# Editing a minibinder against a bacterial phosphatase-like domain

The target was a bacterial protein described as a beta-lactamase hydrolase-like, phosphatase-like domain-containing protein, and the starting design was an 87-residue minibinder. All structures and binding effects here were predicted by computation, and none was measured experimentally.

Target sequence: MKIINLTDHLAVSAQPTPADMATLAADGYQTVICNRPDGETDGQPTMADMEAAATAAGLRFVRYPVNATTFPGAAPADMAAEFDNQEKTLAYCRTGTRCTNLWVVTRSEEQRGEAEAKALALGFELSLANQAR

Starting design: EEEELTQEELAEFLEMAEDFDAMFEDAFNQNAQQGQGQGPSPEQLRELYRRMRNRFYRSGNRRLYRRFRRFFSRNRRFRRFFRRLHQ

Predicted structure:
Amino acid sequence: MKIINLTDHLAVSAQPTPADMATLAADGYQTVICNRPDGETDGQPTMADMEAAATAAGLRFVRYPVNATTFPGAAPADMAAEFDNQEKTLAYCRTGTRCTNLWVVTRSEEQRGEAEAKALALGFELSLANQAR
Amino acid sequence: EEEELTQEELAEFLEMAEDFDAMFEDAFNQNAQQGQGQGPSPEQLRELYRRMRNRFYRSGNRRLYRRFRRFFSRNRRFRRFFRRLHQ
Repeated sequence: MKIINLTDHLAVSAQPTPADMATLAADGYQTVICNRPDGETDGQPTMADMEAAATAAGLRFVRYPVNATTFPGAAPADMAAEFDNQEKTLAYCRTGTRCTNLWVVTRSEEQRGEAEAKALALGFELSLANQAR
Repeated sequence: EEEELTQEELAEFLEMAEDFDAMFEDAFNQNAQQGQGQGPSPEQLRELYRRMRNRFYRSGNRRLYRRFRRFFSRNRRFRRFFRRLHQ
């Protein structure tokens, strides 16, 4: 499973499997955030299945699904808190792009330029974050 | 700067960006290996570019096409393979 680090404690990825939750726990992750709505692709693990697997592995599981229509979601301050709480955290969506846009849009004004530059250098498209603010 | 996309256009552009990411990762994985993986071949990259270009060019939406070209030309995963084209 390919993981892309955004900060010392926050990483993003494409959709994991339920089995990947045990691997993440073994690697010291504490929290998994799901930014992907159910039902986007045939065979996609549901949030319920992912949460069960994460909980069984000892991980905290956070549900915050977004798509282009709903971005940045109902409570972006809650996402900022989850991204910034110092827990080793993986956020996933379909490919990691939505997660990265959520991270950028939740940065303080002082940090947003640096976050944008890093996300672009990593190859992420940022139209969602840019149009949200 | 960039023109603001409508919500429908933004949804389409997000889908394109995610499709690009997924196709890139699939090509990388099919070429076999971490560490020895060279990523997509030049032929795979040309086909990926052609598909994405045609998707937005045929739509007739010049704003999406312009943003696609900017995204593509600045994407670090793709730019290294295309440096010879800019000589």

The binder's first helix lay across the target, with Leu10, Phe13, Leu14 and Ala17 against a surface that included Glu125, Ser127 and Leu128. Further along that helix, Glu18, Asp19 and Asp21 met the target's stretch from Arg94 to Arg98. From the third helix onward, binder residues Arg67, Phe71, Asn75 and Arg77 reached target residues between Gly123 and Gln131.

## 1. Leu5 and Gln7

The first variant had tyrosine in place of Leu5 and glutamate in place of Gln7. Leu5, in the binder's opening loop, had made a backbone hydrogen bond to the target's Gln131, while Gln7, in the first helix, only grazed Ala68 and Thr69. Predicted binding was weaker. The variant could not be placed reliably on the target, and the loss could not be assigned to either edit.

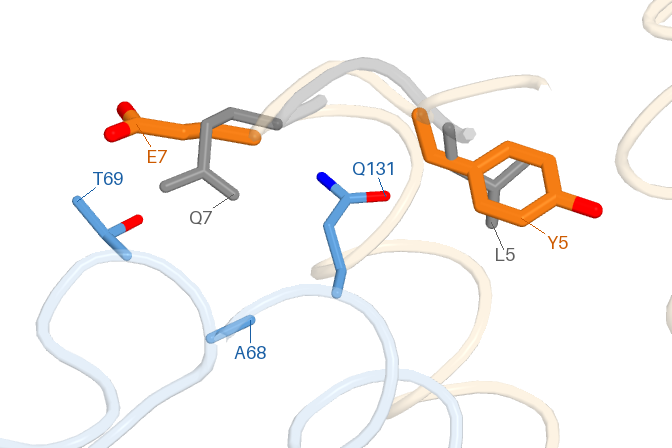
Tyrosine in place of Leu5 and glutamate in place of Gln7, with old side chains gray, new ones orange, and target residues Ala68, Thr69 and Gln131 blue. These views use one predicted model apiece and draw its polar contacts as dashes; the text counts only contacts that most of the models share.

## 2. Arg67

Tyrosine went in place of Arg67, which had hydrogen-bonded from the binder's third helix to the target's Ser127 and Gln131. The edit was predicted to impair binding severely, and no dependable bound arrangement emerged. A rigid ring probably could not reproduce arginine's flexible reach and hydrogen-bond donors.

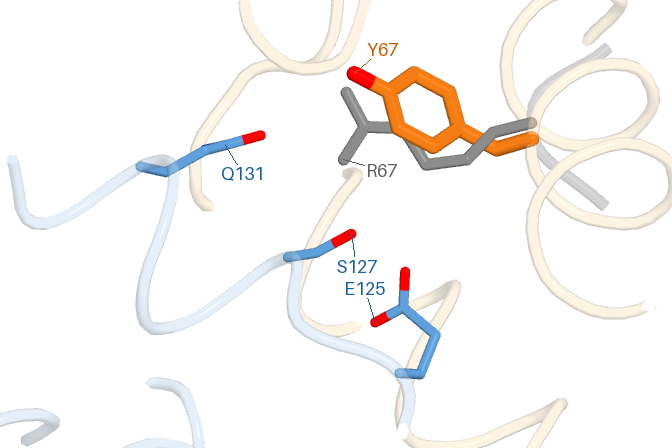
Tyrosine in place of Arg67, laid onto the earlier design's pose beside target Glu125, Ser127 and Gln131.

## 3. Arg77

This variant carried tyrosine in place of Arg77, a fourth-helix binder residue that had hydrogen-bonded to the backbone of the target's Gly123. It was expected to be a stronger binder and became the best design so far. Tyr77 made no lasting contact with the target, although the binder's Glu25 now rested against target Lys2. The contacts did not clearly explain the gain.

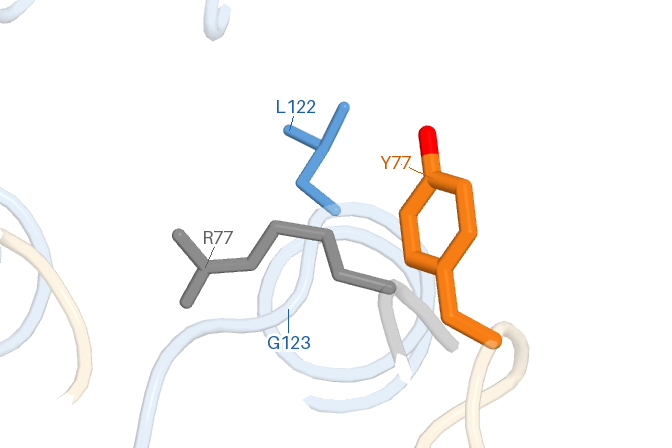
Tyrosine in place of Arg77, near target Leu122 and Gly123.

## 4. Ala17 and Ala22

The binder's first helix received valine in place of Ala17 and leucine in place of Ala22. Ala17 had packed against the target's Glu125, and Ala22 had only brushed Thr95. Together the edits were predicted to boost binding, and both were carried forward.

Val17 stayed against Glu125, while Leu22 lay against target Arg94 and Thr95. The binder's Leu10 gained contact with Gln131 and its Glu25 formed a salt bridge with Lys2, though its Asp21 lost a hydrogen bond to Thr95. Larger side chains may have filled spare room, but this variant did not separate their contributions.

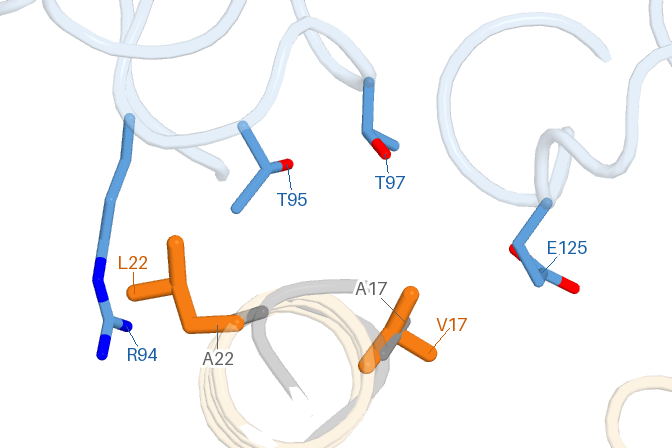
Valine in place of Ala17 and leucine in place of Ala22, with target Arg94, Thr95, Thr97 and Glu125.

## 5. Asn29

Glutamate was tried in place of Asn29, a first-helix binder residue with no steady hold on the target. Predicted binding was essentially unchanged, and the edit was not kept. Glu29 also stayed clear of the target, which probably explained the lack of effect, although the binder's Asp21 regained its bond to Thr95.

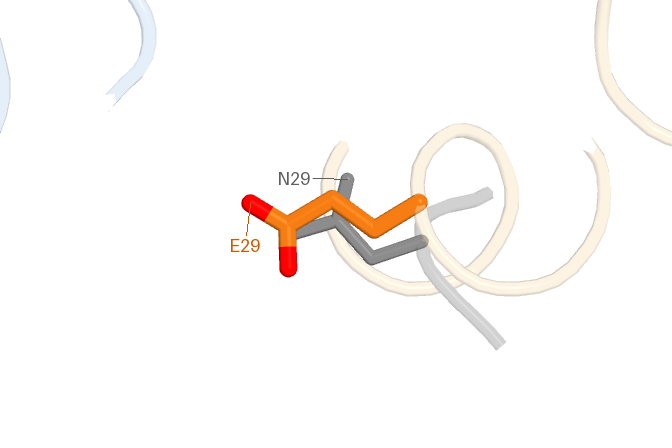
Glutamate in place of Asn29, with no target residue close enough to be drawn.

## 6. Val17

Alanine in place of Val17 restored the binder's original residue against the target's Glu125, with Leu22 retained. Predicted binding was weaker than for the best design so far. Ala17 still touched Glu125, but the binder's Leu10 lost contact with Gln131. Valine therefore contributed in its own right, perhaps by filling the space more snugly.

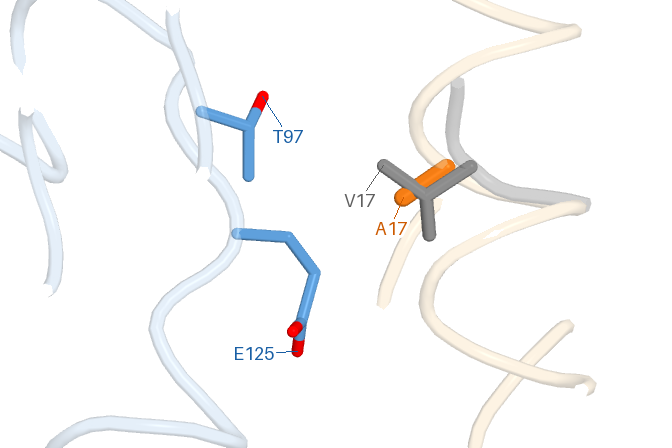
Alanine in place of Val17, beside target Thr97 and Glu125.

## 7. Val17

The same binder position, packed against target Glu125, next took leucine in place of Val17. This variant was expected to be a weaker binder. Leu17 still reached Glu125, but the binder's Phe13 left Ser127 and its Glu25 lost the salt bridge to Lys2. With alanine apparently too small and leucine perhaps too long, the site seemed to suit valine's compact, branched shape.

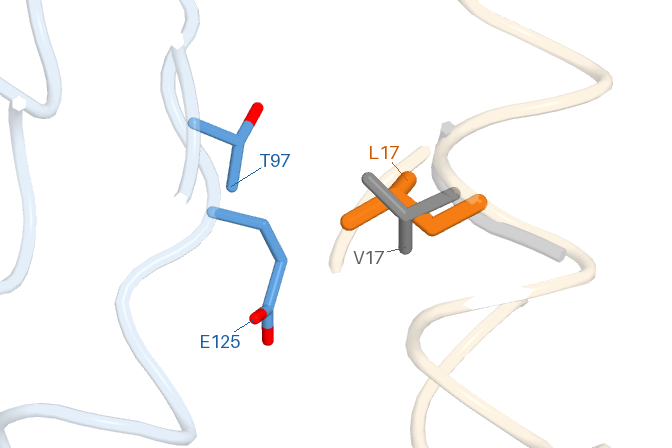
Leucine in place of Val17, beside target Thr97 and Glu125.

## 8. Phe71

Glutamine went in place of Phe71, whose ring had leaned from the binder's third helix onto the target's Glu125. The edit was predicted to diminish binding.

Gln71 kept that contact and hydrogen-bonded to the target backbone at Gly123 and Phe124. The binder's Asp21 also bonded to Thr95, while its Glu25 lost the salt bridge to Lys2. The new hydrogen bonds apparently did not make up for the ring's broad surface, perhaps because polar groups must shed water to form them.

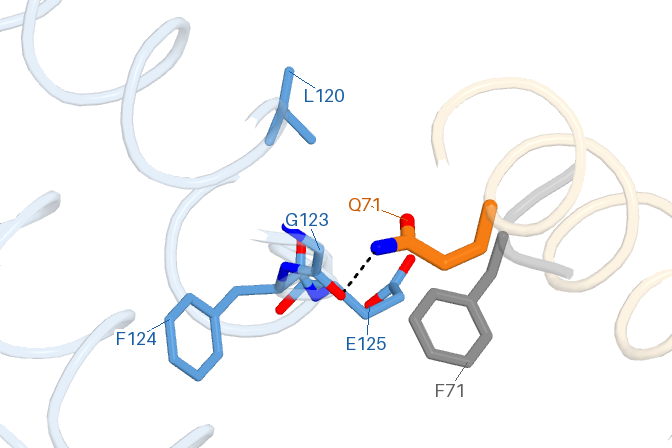
Glutamine in place of Phe71, with target Leu120, Gly123, Phe124 and Glu125.

## 9. Leu22

This variant had glutamine in place of the binder's Leu22, which had lain against target Arg94 and Thr95. Predicted binding stayed about the same, so leucine remained. Gln22 hydrogen-bonded to Arg94, suggesting that here a polar contact could stand in for nonpolar packing.

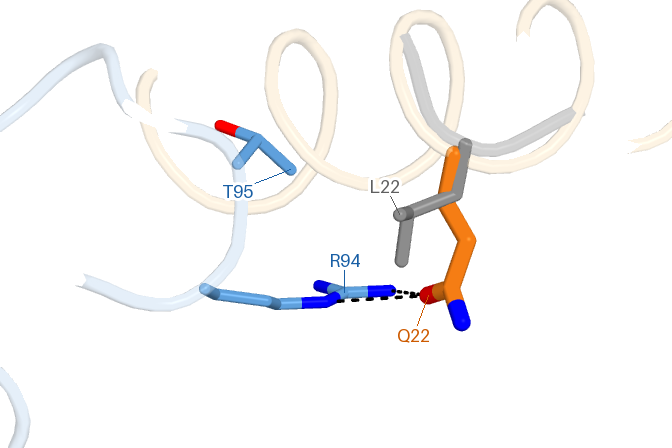
Glutamine in place of Leu22, next to target Arg94 and Thr95.

## 10. Glu18 and Glu25

The binder's first helix took arginine in place of Glu18 and leucine in place of Glu25. Glu18 had packed against the target's Arg94 and Thr95 and formed salt bridges with Arg94 and Arg98. Glu25 had touched and paired with Lys2.

Predicted binding was far weaker, with no reliable placement on the target. Both edits removed a negative charge facing a positive one, and Arg18 probably added repulsion, but their separate effects could not be read from this variant.

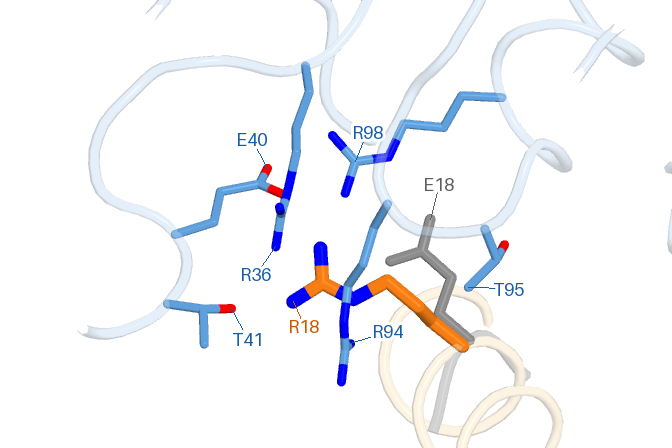
Arginine in place of Glu18, laid onto the earlier design's pose near target residues including Arg36, Arg94, Thr95 and Arg98.

## 11. Glu25

Aspartate in place of Glu25 shortened the binder side chain that had packed against and paired with target Lys2. The edit was predicted to leave binding much as it was and was not adopted. Asp25 kept the salt bridge without the packing, so side-chain length seemed to matter little.

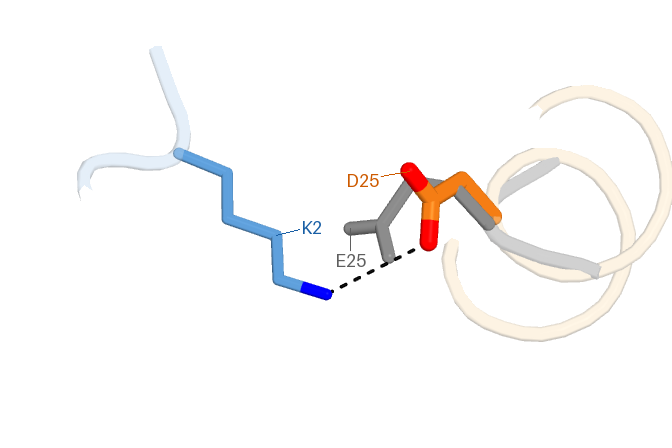
Aspartate in place of Glu25, facing target Lys2.

## 12. Phe13

Tyrosine went in place of Phe13, which had rested on the target's Glu125 and Ser127 from the binder's first helix. The edit was predicted to improve binding, making this the best design so far.

Tyr13 preserved the packing and added a hydrogen bond to Glu125. The binder's Phe71 extended onto Gly123 and Phe124 and its Asp21 bonded to Thr95, although the salt bridge between Glu25 and target Lys2 lapsed. The likely advantage was a hydroxyl that offered the target's carboxylate a partner without sacrificing the ring.

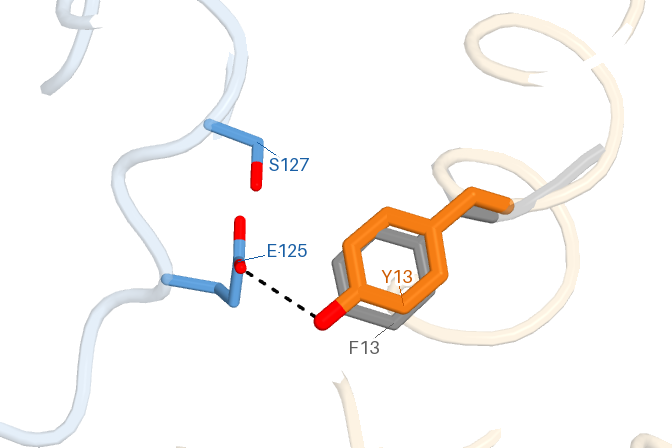
Tyrosine in place of Phe13, with target Glu125 and Ser127.

## 13. Asn29

Glutamate in place of Asn29 was tried again, now alongside Tyr13, with the binder's Asn29 still lacking steady target contact. This time predicted binding was weaker.

Glu29 made no lasting contact either. The binder's Glu25 regained its salt bridge, but its Asp21, Phe71 and Asn75 lost contacts with target Thr95, Gly123 and the Leu120 backbone, respectively. Any effect was presumably indirect, and why the edit had been neutral earlier was unclear.

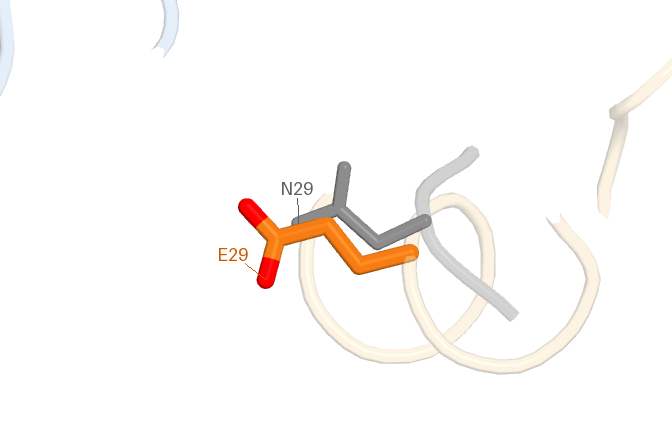
Glutamate in place of Asn29, again with no target residue near enough to be drawn.

## 14. Leu14

Glutamine was placed in the binder's first helix in place of Leu14, which had touched the target's Ala68, Arg98 and Leu128. The variant was expected to bind about as well as the best design so far, and leucine was kept. Gln14 still met Ala68 and Leu128 but not Arg98, suggesting that similar bulk was enough here.

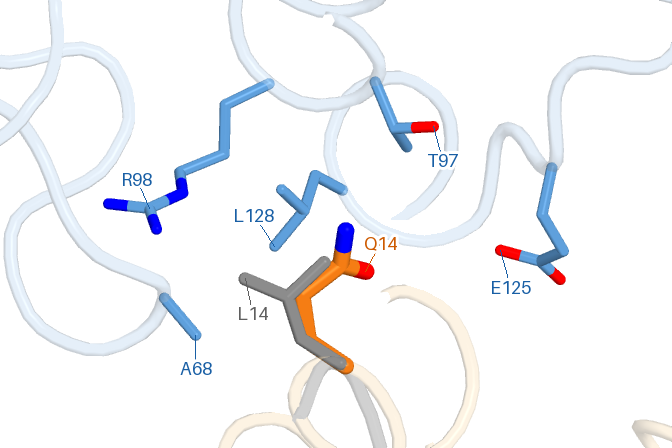
Glutamine in place of Leu14, among target Ala68, Thr97, Arg98, Glu125 and Leu128.

## 15. Glu18

Arginine in place of Glu18 was now tested alone, at the binder position that had touched target Thr95 and paired with Arg94 and Arg98. It was predicted to diminish binding sharply, and no trustworthy bound structure was obtained. This edit was thus sufficient for a large loss, most likely because it exchanged salt bridges for repulsion between arginines.

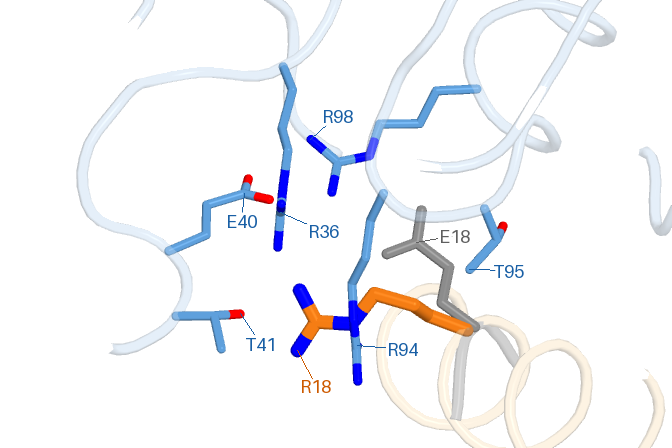
Arginine in place of Glu18, laid onto the earlier design's pose near target residues including Arg94, Thr95 and Arg98.

## 16. Arg67

Aspartate went in place of the binder's Arg67, the hydrogen-bond partner of target Ser127 and Gln131. The variant was expected to be a much weaker binder.

Asp67 made no steady target contact. The binder's Asn75 also lost its bond to the Leu120 backbone, and Tyr77, which by then had settled against target Ala121 and Leu122, came away from both. Since tyrosine had also fared badly, the site probably depended on arginine's combination of length, hydrogen-bond donors and positive charge.

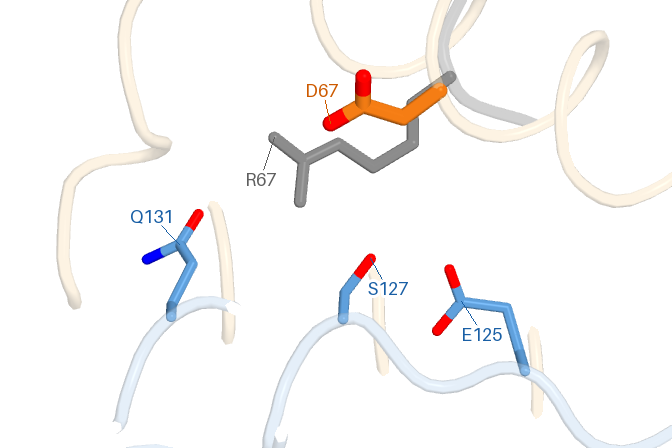
Aspartate in place of Arg67, near target Glu125, Ser127 and Gln131.

## The resulting design

The best design overall was variant 12, with tyrosine in place of Phe13, valine in place of Ala17, leucine in place of Ala22 and tyrosine in place of Arg77. Its predicted binding was far stronger than the starting design's, and its interface was modelled with confidence.

Final design: EEEELTQEELAEYLEMVEDFDLMFEDAFNQNAQQGQGQGPSPEQLRELYRRMRNRFYRSGNRRLYRRFRRFFSRNRYFRRFFRRLHQ

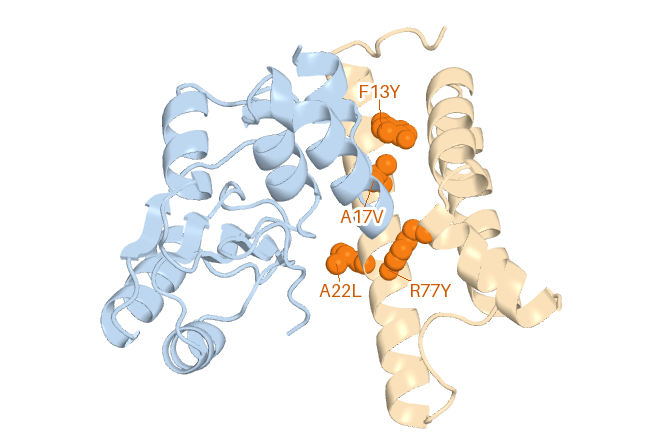
The whole final complex, with the target pale blue, the binder pale orange and side chains that differ from the start as orange spheres.

## What this target wants from a binder

The predictions favored keeping the binder's Glu18 against the target's Arg94 and Arg98, and its Arg67 within reach of Ser127 and Gln131. Around target Glu125, they favored close packing by the binder: a hydrogen-bonding tyrosine at 13, a compact valine at 17 and an aromatic ring at 71. Tyrosine was preferred to arginine at binder position 77, where it ultimately lay along target Ala121 to Gly123. The binder could accept glutamine at 14 or 22, or aspartate at 25, with little predicted change.

The predictions argued most strongly against arginine at binder position 18 and tyrosine or aspartate at 67. They also disfavored alanine or leucine at 17, glutamine at 71, the pairing of Tyr5 with Glu7, and glutamate at 29 once Tyr13 was present.